Side-chain preferences of a nanobody modelled against a cyanobacterial YcfA family protein

A glutamate on an exposed strand, lying among valine and isoleucine side chains, was the most distinctive residue of the site studied here. It belonged to the target, a YcfA family protein from Cyanophyceae, whose sequence below may represent just one domain. All structures and outcomes described were computed predictions, and none was measured.

Target sequence: MPTLKLFKVGKLSKLIQKLLSRPPEARFEDVRYVLESFGYVEIRSRGSHHAFENDAGDIIIIPKKGGKKVKRTYLEEIIKLLNLENWKDDNK

Starting nanobody (VHH) sequence: QLQLVESGGGLVQAGGSMRLSCAASGTLDIYSWGWHRQAPGKQRELVAKILAKIIIYDDSVKGRFTISRDNTKNTVYLQMNSLKVEDTAVYYCAAKTRDDISYYYWGQGTQVTVSS

Folding the sequences together gives this model.
Amino acid sequence: MPTLKLFKVGKLSKLIQKLLSRPPEARFEDVRYVLESFGYVEIRSRGSHHAFENDAGDIIIIPKKGGKKVKRTYLEEIIKLLNLENWKDDNK
Amino acid sequence: QLQLVESGGGLVQAGGSMRLSCAASGTLDIYSWGWHRQAPGKQRELVAKILAKIIIYDDSVKGRFTISRDNTKNTVYLQMNSLKVEDTAVYYCAAKTRDDISYYYWGQGTQVTVSS
Repeated sequence: MPTLKLFKVGKLSKLIQKLLSRPPEARFEDVRYVLESFGYVEIRSRGSHHAFENDAGDIIIIPKKGGKKVKRTYLEEIIKLLNLENWKDDNK
Repeated sequence: QLQLVESGGGLVQAGGSMRLSCAASGTLDIYSWGWHRQAPGKQRELVAKILAKIIIYDDSVKGRFTISRDNTKNTVYLQMNSLKVEDTAVYYCAAKTRDDISYYYWGQGTQVTVSS
């Protein structure tokens, strides 16, 4: 069998695959990077709640657990919001 | 609680330039400024927006219009260059504050008329 090439994955693609594995939690900074890559910008932080808004005015609020992490239930909301299961499809 | 007042509109010939201003009165923490326009018989549409630190333009105005702000004056500007007849519309200032991120504040509008 031919040797499988090591897959060089960009930061965004790697993080999307990580989220799609539906881990128990993910780093908030990784979640923010993914949201920002889809045109969301953090507009407000109150306590553990971080609000993000895109250019259409859609808002998502992400609770940060323990000052660092985002729980799976919110990762699943992000997967659905951003349609990540279809992101790598040929929407060129 | 927040009032927005546009100024700077009027009549201009095609190819000309015009600068709109919008001043906010109040003490609210504004994170988003926008300019929208509504031509007769059409829906209001986004022209340009500052959303936190990013700037967004409608494709029809890219390279011709520039949005900017002066936080010390609580004022947003729209510099309009290379104006076209199809830019004729009422231009509205809009703003959002961190106190209520679901609420848009709107100005009264200022007429921009571009003659051929």

Residues were numbered sequentially along each chain, not by an antibody scheme. In the starting model, target Glu53 met binder Tyr31 of CDR1, Leu51 of CDR2 and Lys96 of CDR3. Target Val41, Ile43 and Ile59 provided nonpolar surface, with basic Arg44 and Arg46 facing CDR3 and acidic Asp55, in a loop, facing CDR2. Each mutant was made from, and compared with, the best design so far, termed the incumbent.

(1) Arg98Asp + Ile101Trp, both in CDR3, was predicted to destabilize the complex. Binder Arg98 had hydrogen-bonded to the backbone of target Ile43 and, through its own backbone, to target Arg44 and Arg46. Binder Ile101 had rested against target Ile43, Arg44 and Ile59. The mutant could not be placed reliably, and either the short acid or the bulky indole might have been responsible.

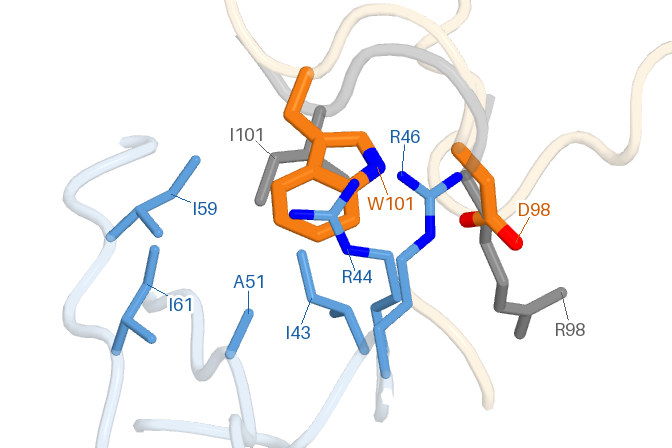
Arg98Asp + Ile101Trp laid onto the incumbent's pose near target Ile43, Arg44 and Ile59, with old side chains gray, new ones orange and target residues blue. Dashes in these pictures mark polar contacts in a single prediction; the description keeps to bonds found in a majority of the models.

(2) Arg98Tyr was expected to destabilize the complex, and no dependable pose emerged. Tyrosine is stiffer than arginine and has a hydroxyl in place of the guanidinium group, so it probably could not reproduce the hydrogen bond to the backbone of target Ile43.

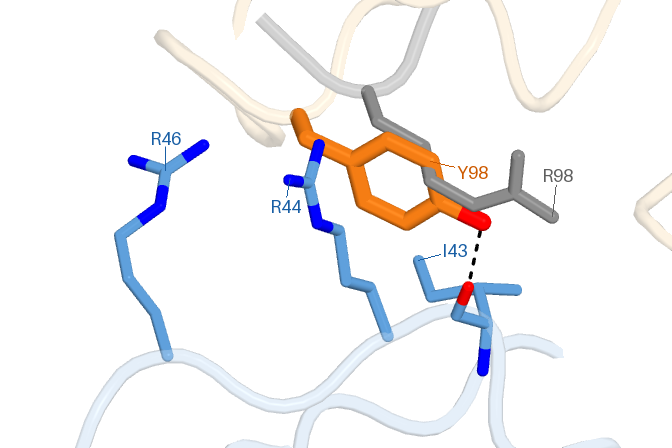
Arg98Tyr beside target Ile43, Arg44 and Arg46.

(3) In CDR2, Leu51Arg was predicted to destabilize the complex. The leucine had lain against target Val41, Glu53 and Asn54, whereas the mutant's position was uncertain. Although acidic target residues were nearby, a long, charged side chain appeared to be a poor substitute for this compact packing.

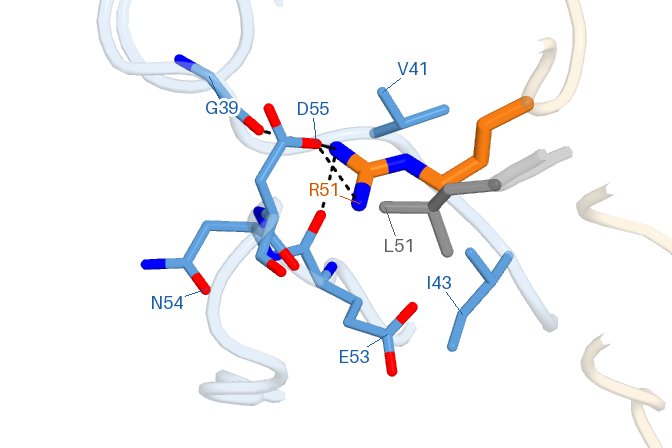
Leu51Arg with target Val41, Glu53, Asn54 and Asp55.

(4) Leu51Met also destabilized the modelled complex, leaving its arrangement unresolved. Methionine is nonpolar, but unbranched and more flexible than leucine. Together with the arginine result, this suggested that the surface around target Val41 and Glu53 favored leucine's shape, and that hydrophobicity alone was insufficient.

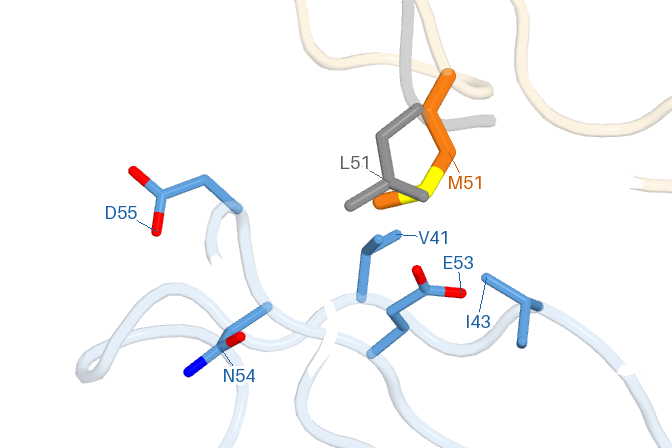
Leu51Met superimposed on the incumbent's pose near target Val41, Glu53 and Asn54.

(5) For Tyr31Ala + Arg98Asp, the prediction was a destabilized complex. Binder Tyr31 had packed against target Ile43 and Glu53 and hydrogen-bonded to the latter. Alanine has neither ring nor hydroxyl, and aspartate cannot donate a hydrogen bond as binder Arg98 had. No reliable pose was obtained, and the share of each mutation remained unknown.

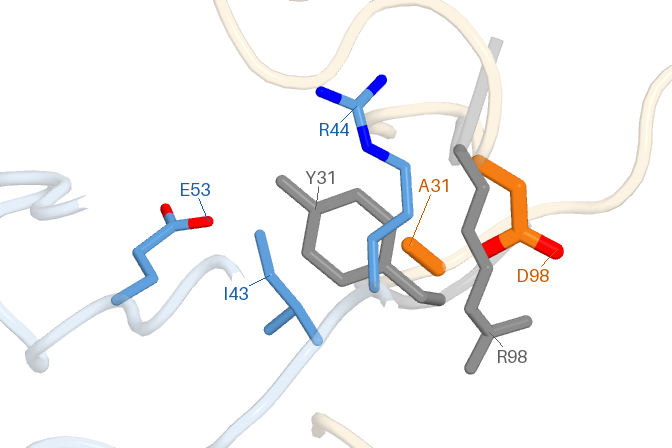
Tyr31Ala + Arg98Asp overlaid on the incumbent's pose beside target Ile43, Arg44 and Glu53.

(6) Ile101Leu was computed to destabilize the complex, with no well-defined interface. The two residues are isomers, but isoleucine branches closer to the backbone. That geometry presumably fitted the surface of target Ile43, Arg44 and Ile59 more closely, or helped to hold CDR3 in shape. The starting design was still the incumbent.

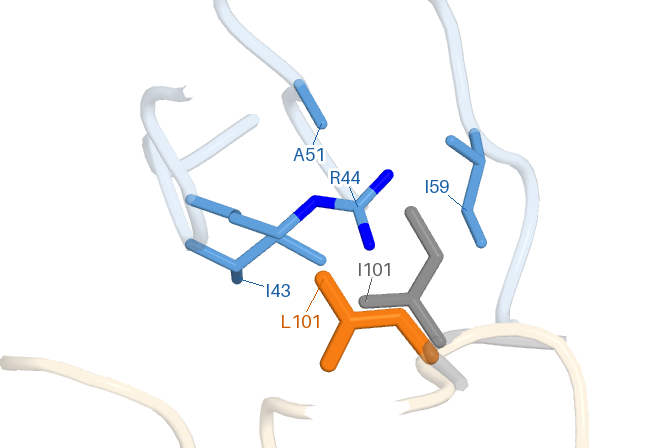
Ile101Leu placed on the incumbent's pose among target Ile43, Arg44, Ala51 and Ile59.

(7) In CDR2, Ala52Leu was predicted to stabilize the complex. The alanine had only grazed target Val41 and Glu42, whereas leucine packed against target Val41 and Ile43. Binder Ile54 also came to rest on target Val41. The larger side chain probably helped by covering nonpolar strand surface beyond the reach of a methyl group. This mutant became the incumbent.

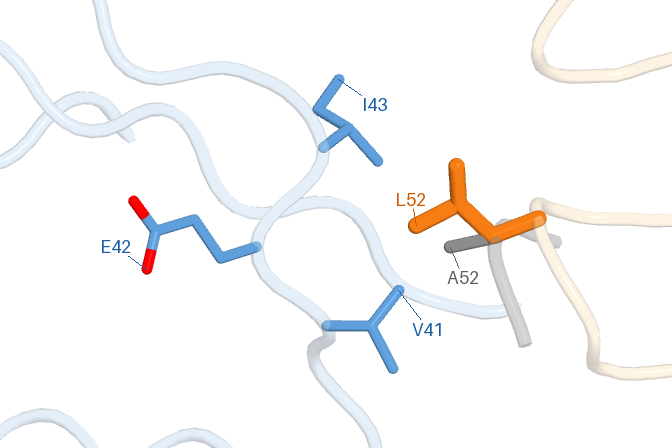
Ala52Leu with target Val41, Glu42 and Ile43.

(8) Lys49Asn, in CDR2, left predicted stability about the same and was not retained. The lysine had hydrogen-bonded to the backbone of target Asp55, while the shorter asparagine made no persistent contact. The bond apparently contributed little, perhaps because restraining a flexible lysine offset its benefit.

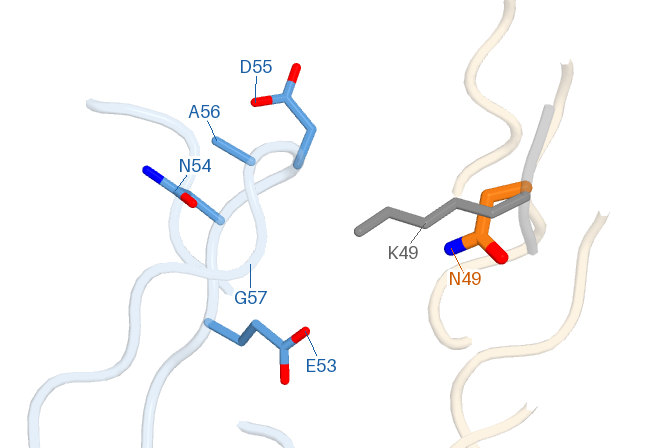
Lys49Asn near target Asn54, Asp55 and Ala56.

(9) Tyr31Val was predicted to destabilize the complex severely, and the nanobody could not be positioned with confidence. Valine is nonpolar but short, and cannot hydrogen-bond to target Glu53 through its side chain. This single mutation showed that the tyrosine mattered in the model, without separating that bond from the ring's packing against target Ile43 and Glu53.

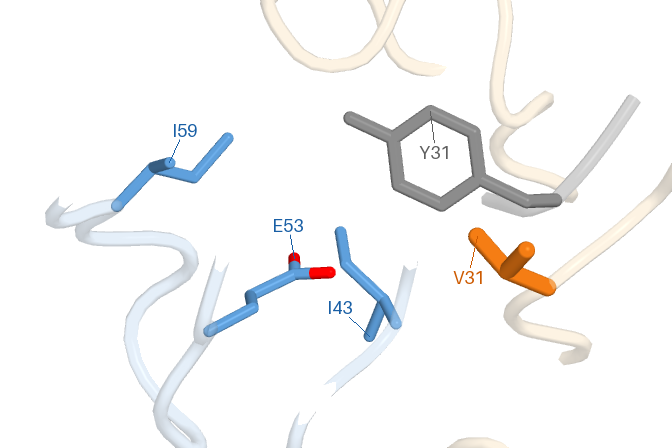
Tyr31Val beside target Ile43, Glu53 and Ile59.

(10) Ile54Leu + Arg98Tyr destabilized the computed complex, whose contacts could not be assigned. In the incumbent, binder Ile54 had touched target Val41, and binder Arg98 had hydrogen-bonded with target Ile43 and Arg44. Arg98Tyr had been unfavorable alone and might have sufficed here, so little could be concluded about the leucine.

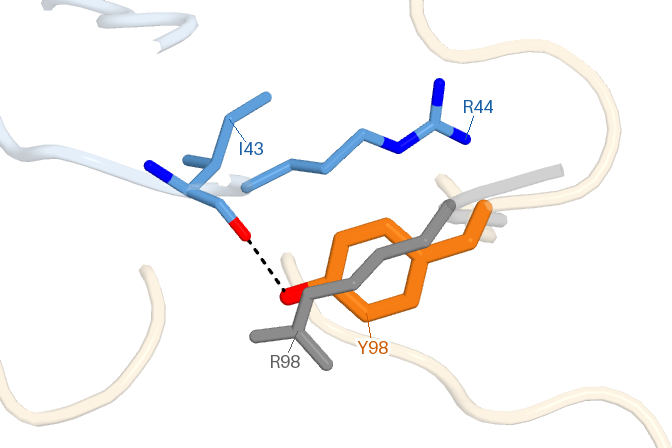
Arg98Tyr with target Ile43 and Arg44.

(11) With Lys96Tyr + Ile101Lys, a large destabilization was predicted. The first mutation removed the positive charge that had formed a salt bridge with target Glu53. The second introduced a charge where binder Ile101 had met target Ile43, Ile59 and the like-charged Arg44. Both were plausible causes, but no trustworthy pose was available and neither was tested alone.

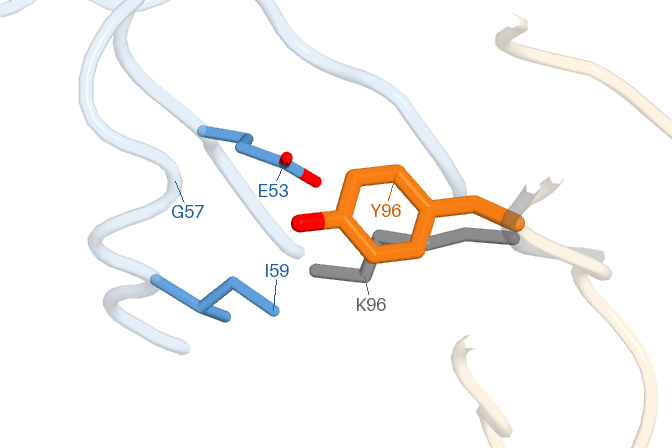
Lys96Tyr laid onto the incumbent's pose near target Glu53, Gly57 and Ile59.

(12) Arg98Gly + Ile101Thr was expected to destabilize the complex greatly, and its binding mode was undetermined. Glycine removed the side chain that had reached the backbone of target Ile43, and may have loosened CDR3. Threonine kept isoleucine's branching but offered a smaller, more polar surface to target Ile43 and Ile59. The two effects could not be separated.

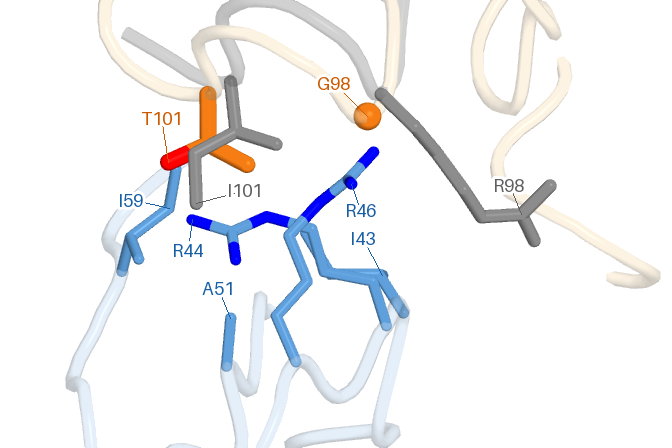
Arg98Gly + Ile101Thr among target Ile43, Arg44, Arg46 and Ile59.

(13) Ile101Leu, now in a binder carrying Leu52, was predicted to destabilize the complex strongly. Again no reliable arrangement replaced the packing against target Ile43, Arg44 and Ile59. The added CDR2 contacts evidently did not compensate, which strengthened the inference that side-chain shape mattered at binder position 101.

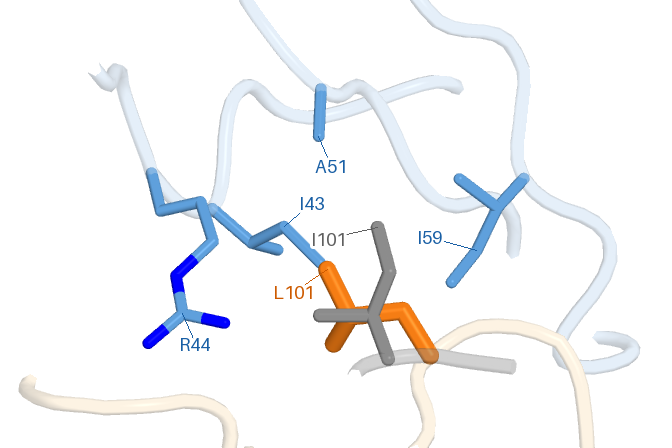
Ile101Leu beside target Ile43, Arg44, Ala51 and Ile59.

(14) Ser102Tyr, in CDR3, was predicted to stabilize the complex strongly. The serine had made no lasting contact, whereas the tyrosine lay against target Ile59, and binder Arg98 gained packing against target Arg44. The ring probably extended the nonpolar contact made by neighboring Ile101 and may have steadied the loop. The mutation joined Ala52Leu in the new incumbent.

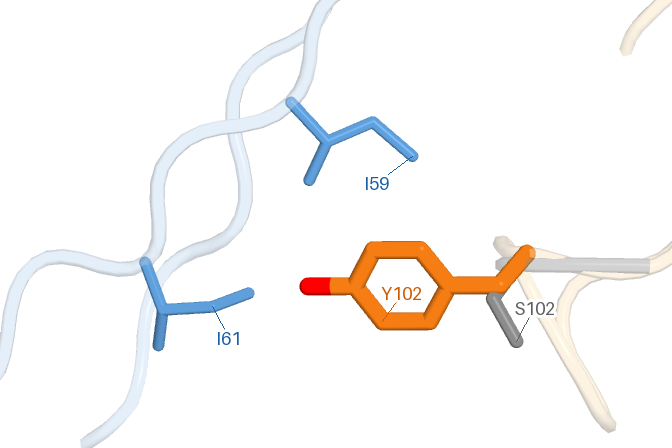
Ser102Tyr with target Ile59 and Ile61.

(15) Tyr31Lys + Lys96Arg sharply destabilized the modelled complex and left its geometry uncertain. Both original residues had engaged target Glu53, by a hydrogen bond and a salt bridge respectively. Both replacements were cationic, so opposite charge alone seemed not to satisfy this site. Loss of the aromatic ring would agree with the Tyr31Val result, although the arginine's effect was not isolated.

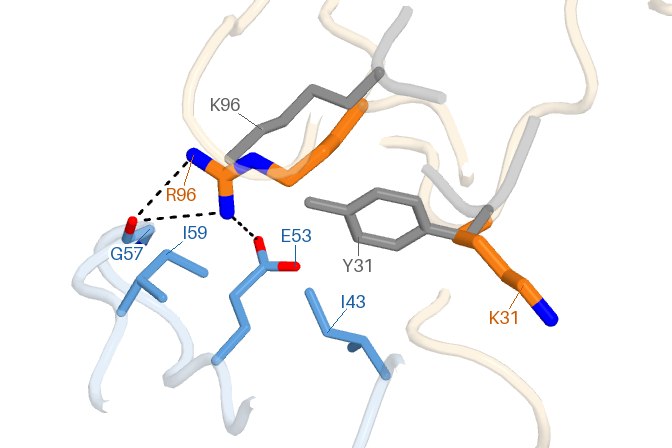
Tyr31Lys + Lys96Arg near target Ile43, Glu53 and Ile59.

(16) Ile56Gln, in CDR2, made no appreciable difference to predicted stability, and the incumbent stood. The isoleucine had leaned on target Asp55, which the glutamine only brushed. Nonpolar packing against a charged loop residue probably offered little, so little was lost when it loosened.

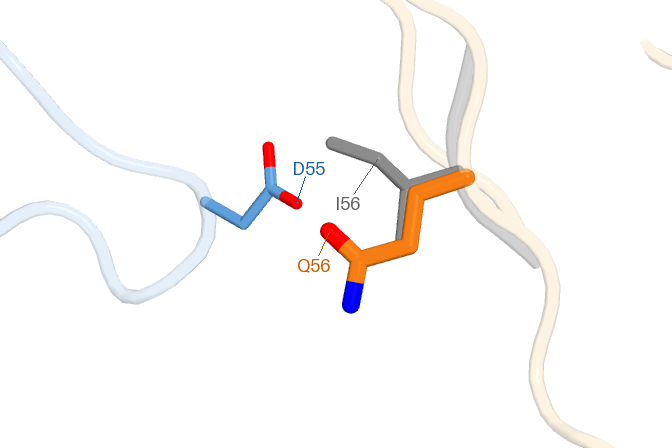
Ile56Gln beside target Asp55.

(17) The prediction for Ile101Pro + Tyr102Asn was a greatly destabilized complex, with no dependable pose. The pair replaced adjacent binder side chains that had covered target Ile59, with Ile101 also reaching target Ile43 and Arg44. Proline might have distorted the loop, while the small, polar asparagine was unlikely to replace the ring's packing.

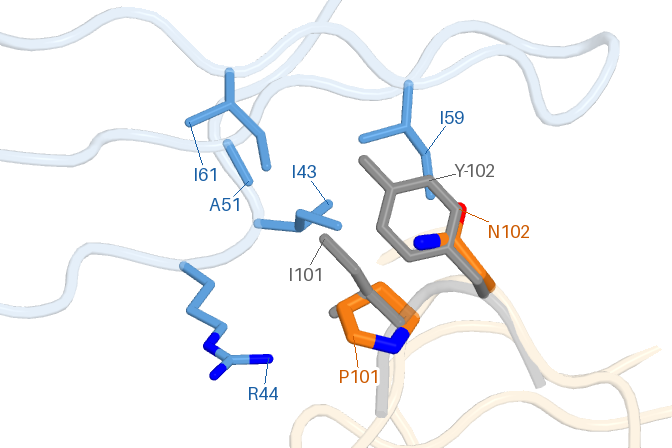
Ile101Pro + Tyr102Asn among target Ile43, Arg44, Ile59 and Ile61.

(18) Tyr104Asp was predicted to leave stability essentially unchanged and was not carried forward. Neither residue made sustained contact with the target, which probably explained why this part of CDR3 tolerated the exchange of an aromatic ring for an acid.

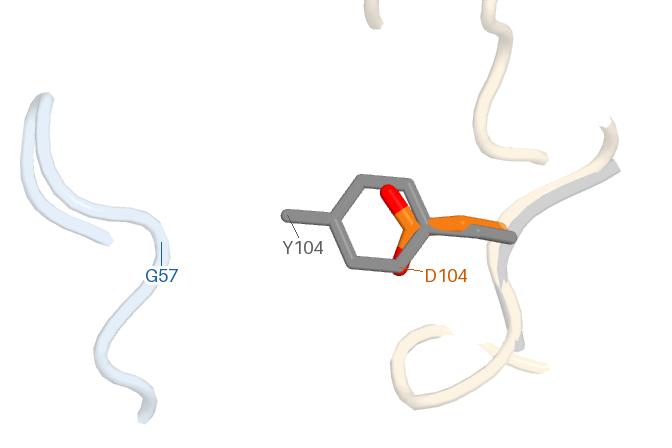
Tyr104Asp shown with target Gly57.

(19) Ile54Arg + Ile56Asn, both in CDR2, was predicted to stabilize the complex and became the incumbent. Where binder Ile54 had rested on target Val41, arginine hydrogen-bonded to the backbone of target Gly39 and formed a salt bridge with target Asp55. Binder Asn56 preserved the packing against that aspartate. Contacts seen in the starting model also returned: binder Leu51 against target Asn54, and the salt bridge from binder Asp99 to target Arg46. Polar residues plausibly suited these target loops, but the gain could be assigned only to the pair.

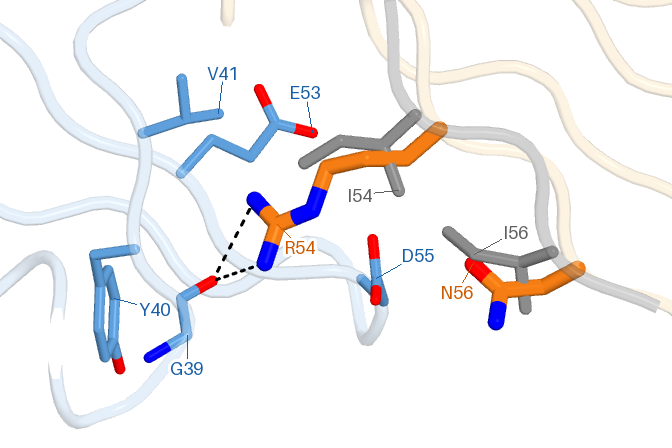
Ile54Arg + Ile56Asn with target Gly39, Val41 and Asp55.

The best design overall carried Ala52Leu + Ile54Arg + Ile56Asn + Ser102Tyr. It was predicted to form a far more stable complex than the starting nanobody, and its interface was modelled with confidence.

Final nanobody sequence: QLQLVESGGGLVQAGGSMRLSCAASGTLDIYSWGWHRQAPGKQRELVAKILLKRINYDDSVKGRFTISRDNTKNTVYLQMNSLKVEDTAVYYCAAKTRDDIYYYYWGQGTQVTVSS

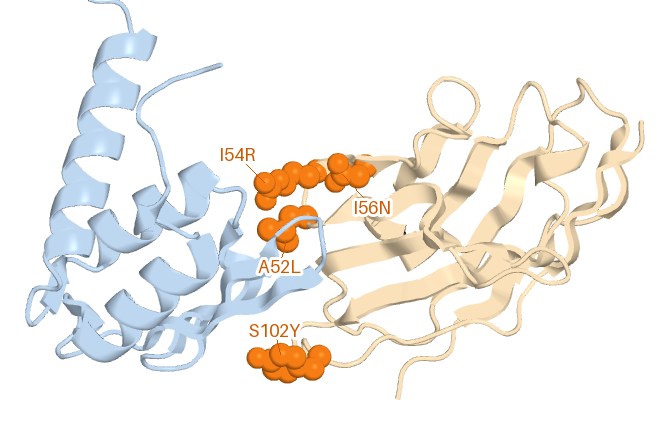
The whole final complex, with the target pale blue, the binder pale orange and side chains differing from the start as orange spheres.

Taken together, the predictions favored a binder that met target Glu53 with polar partners while covering the nonpolar strand surface around it. On the binder, this meant a hydrogen-bonding aromatic at Tyr31, branched aliphatic side chains of particular shape at Leu51 and Ile101, and a long donor at Arg98 to reach the target backbone. Binder Lys96 and Asp99 supplied salt bridges to target Glu53 and Arg46, although neither was tested alone.

Predicted gains came from extending this core, with binder Leu52 over target Val41 and Ile43, binder Tyr102 over target Ile59, and the polar binder pair Arg54 and Asn56 beside target Asp55. Binder positions 49, 56 and 104 tolerated the substitutions tried. The predictions argued against removing the ring at position 31, replacing the arginine at 98, or introducing charge at 51, and they disfavored even the conservative exchanges Leu51Met and Ile101Leu.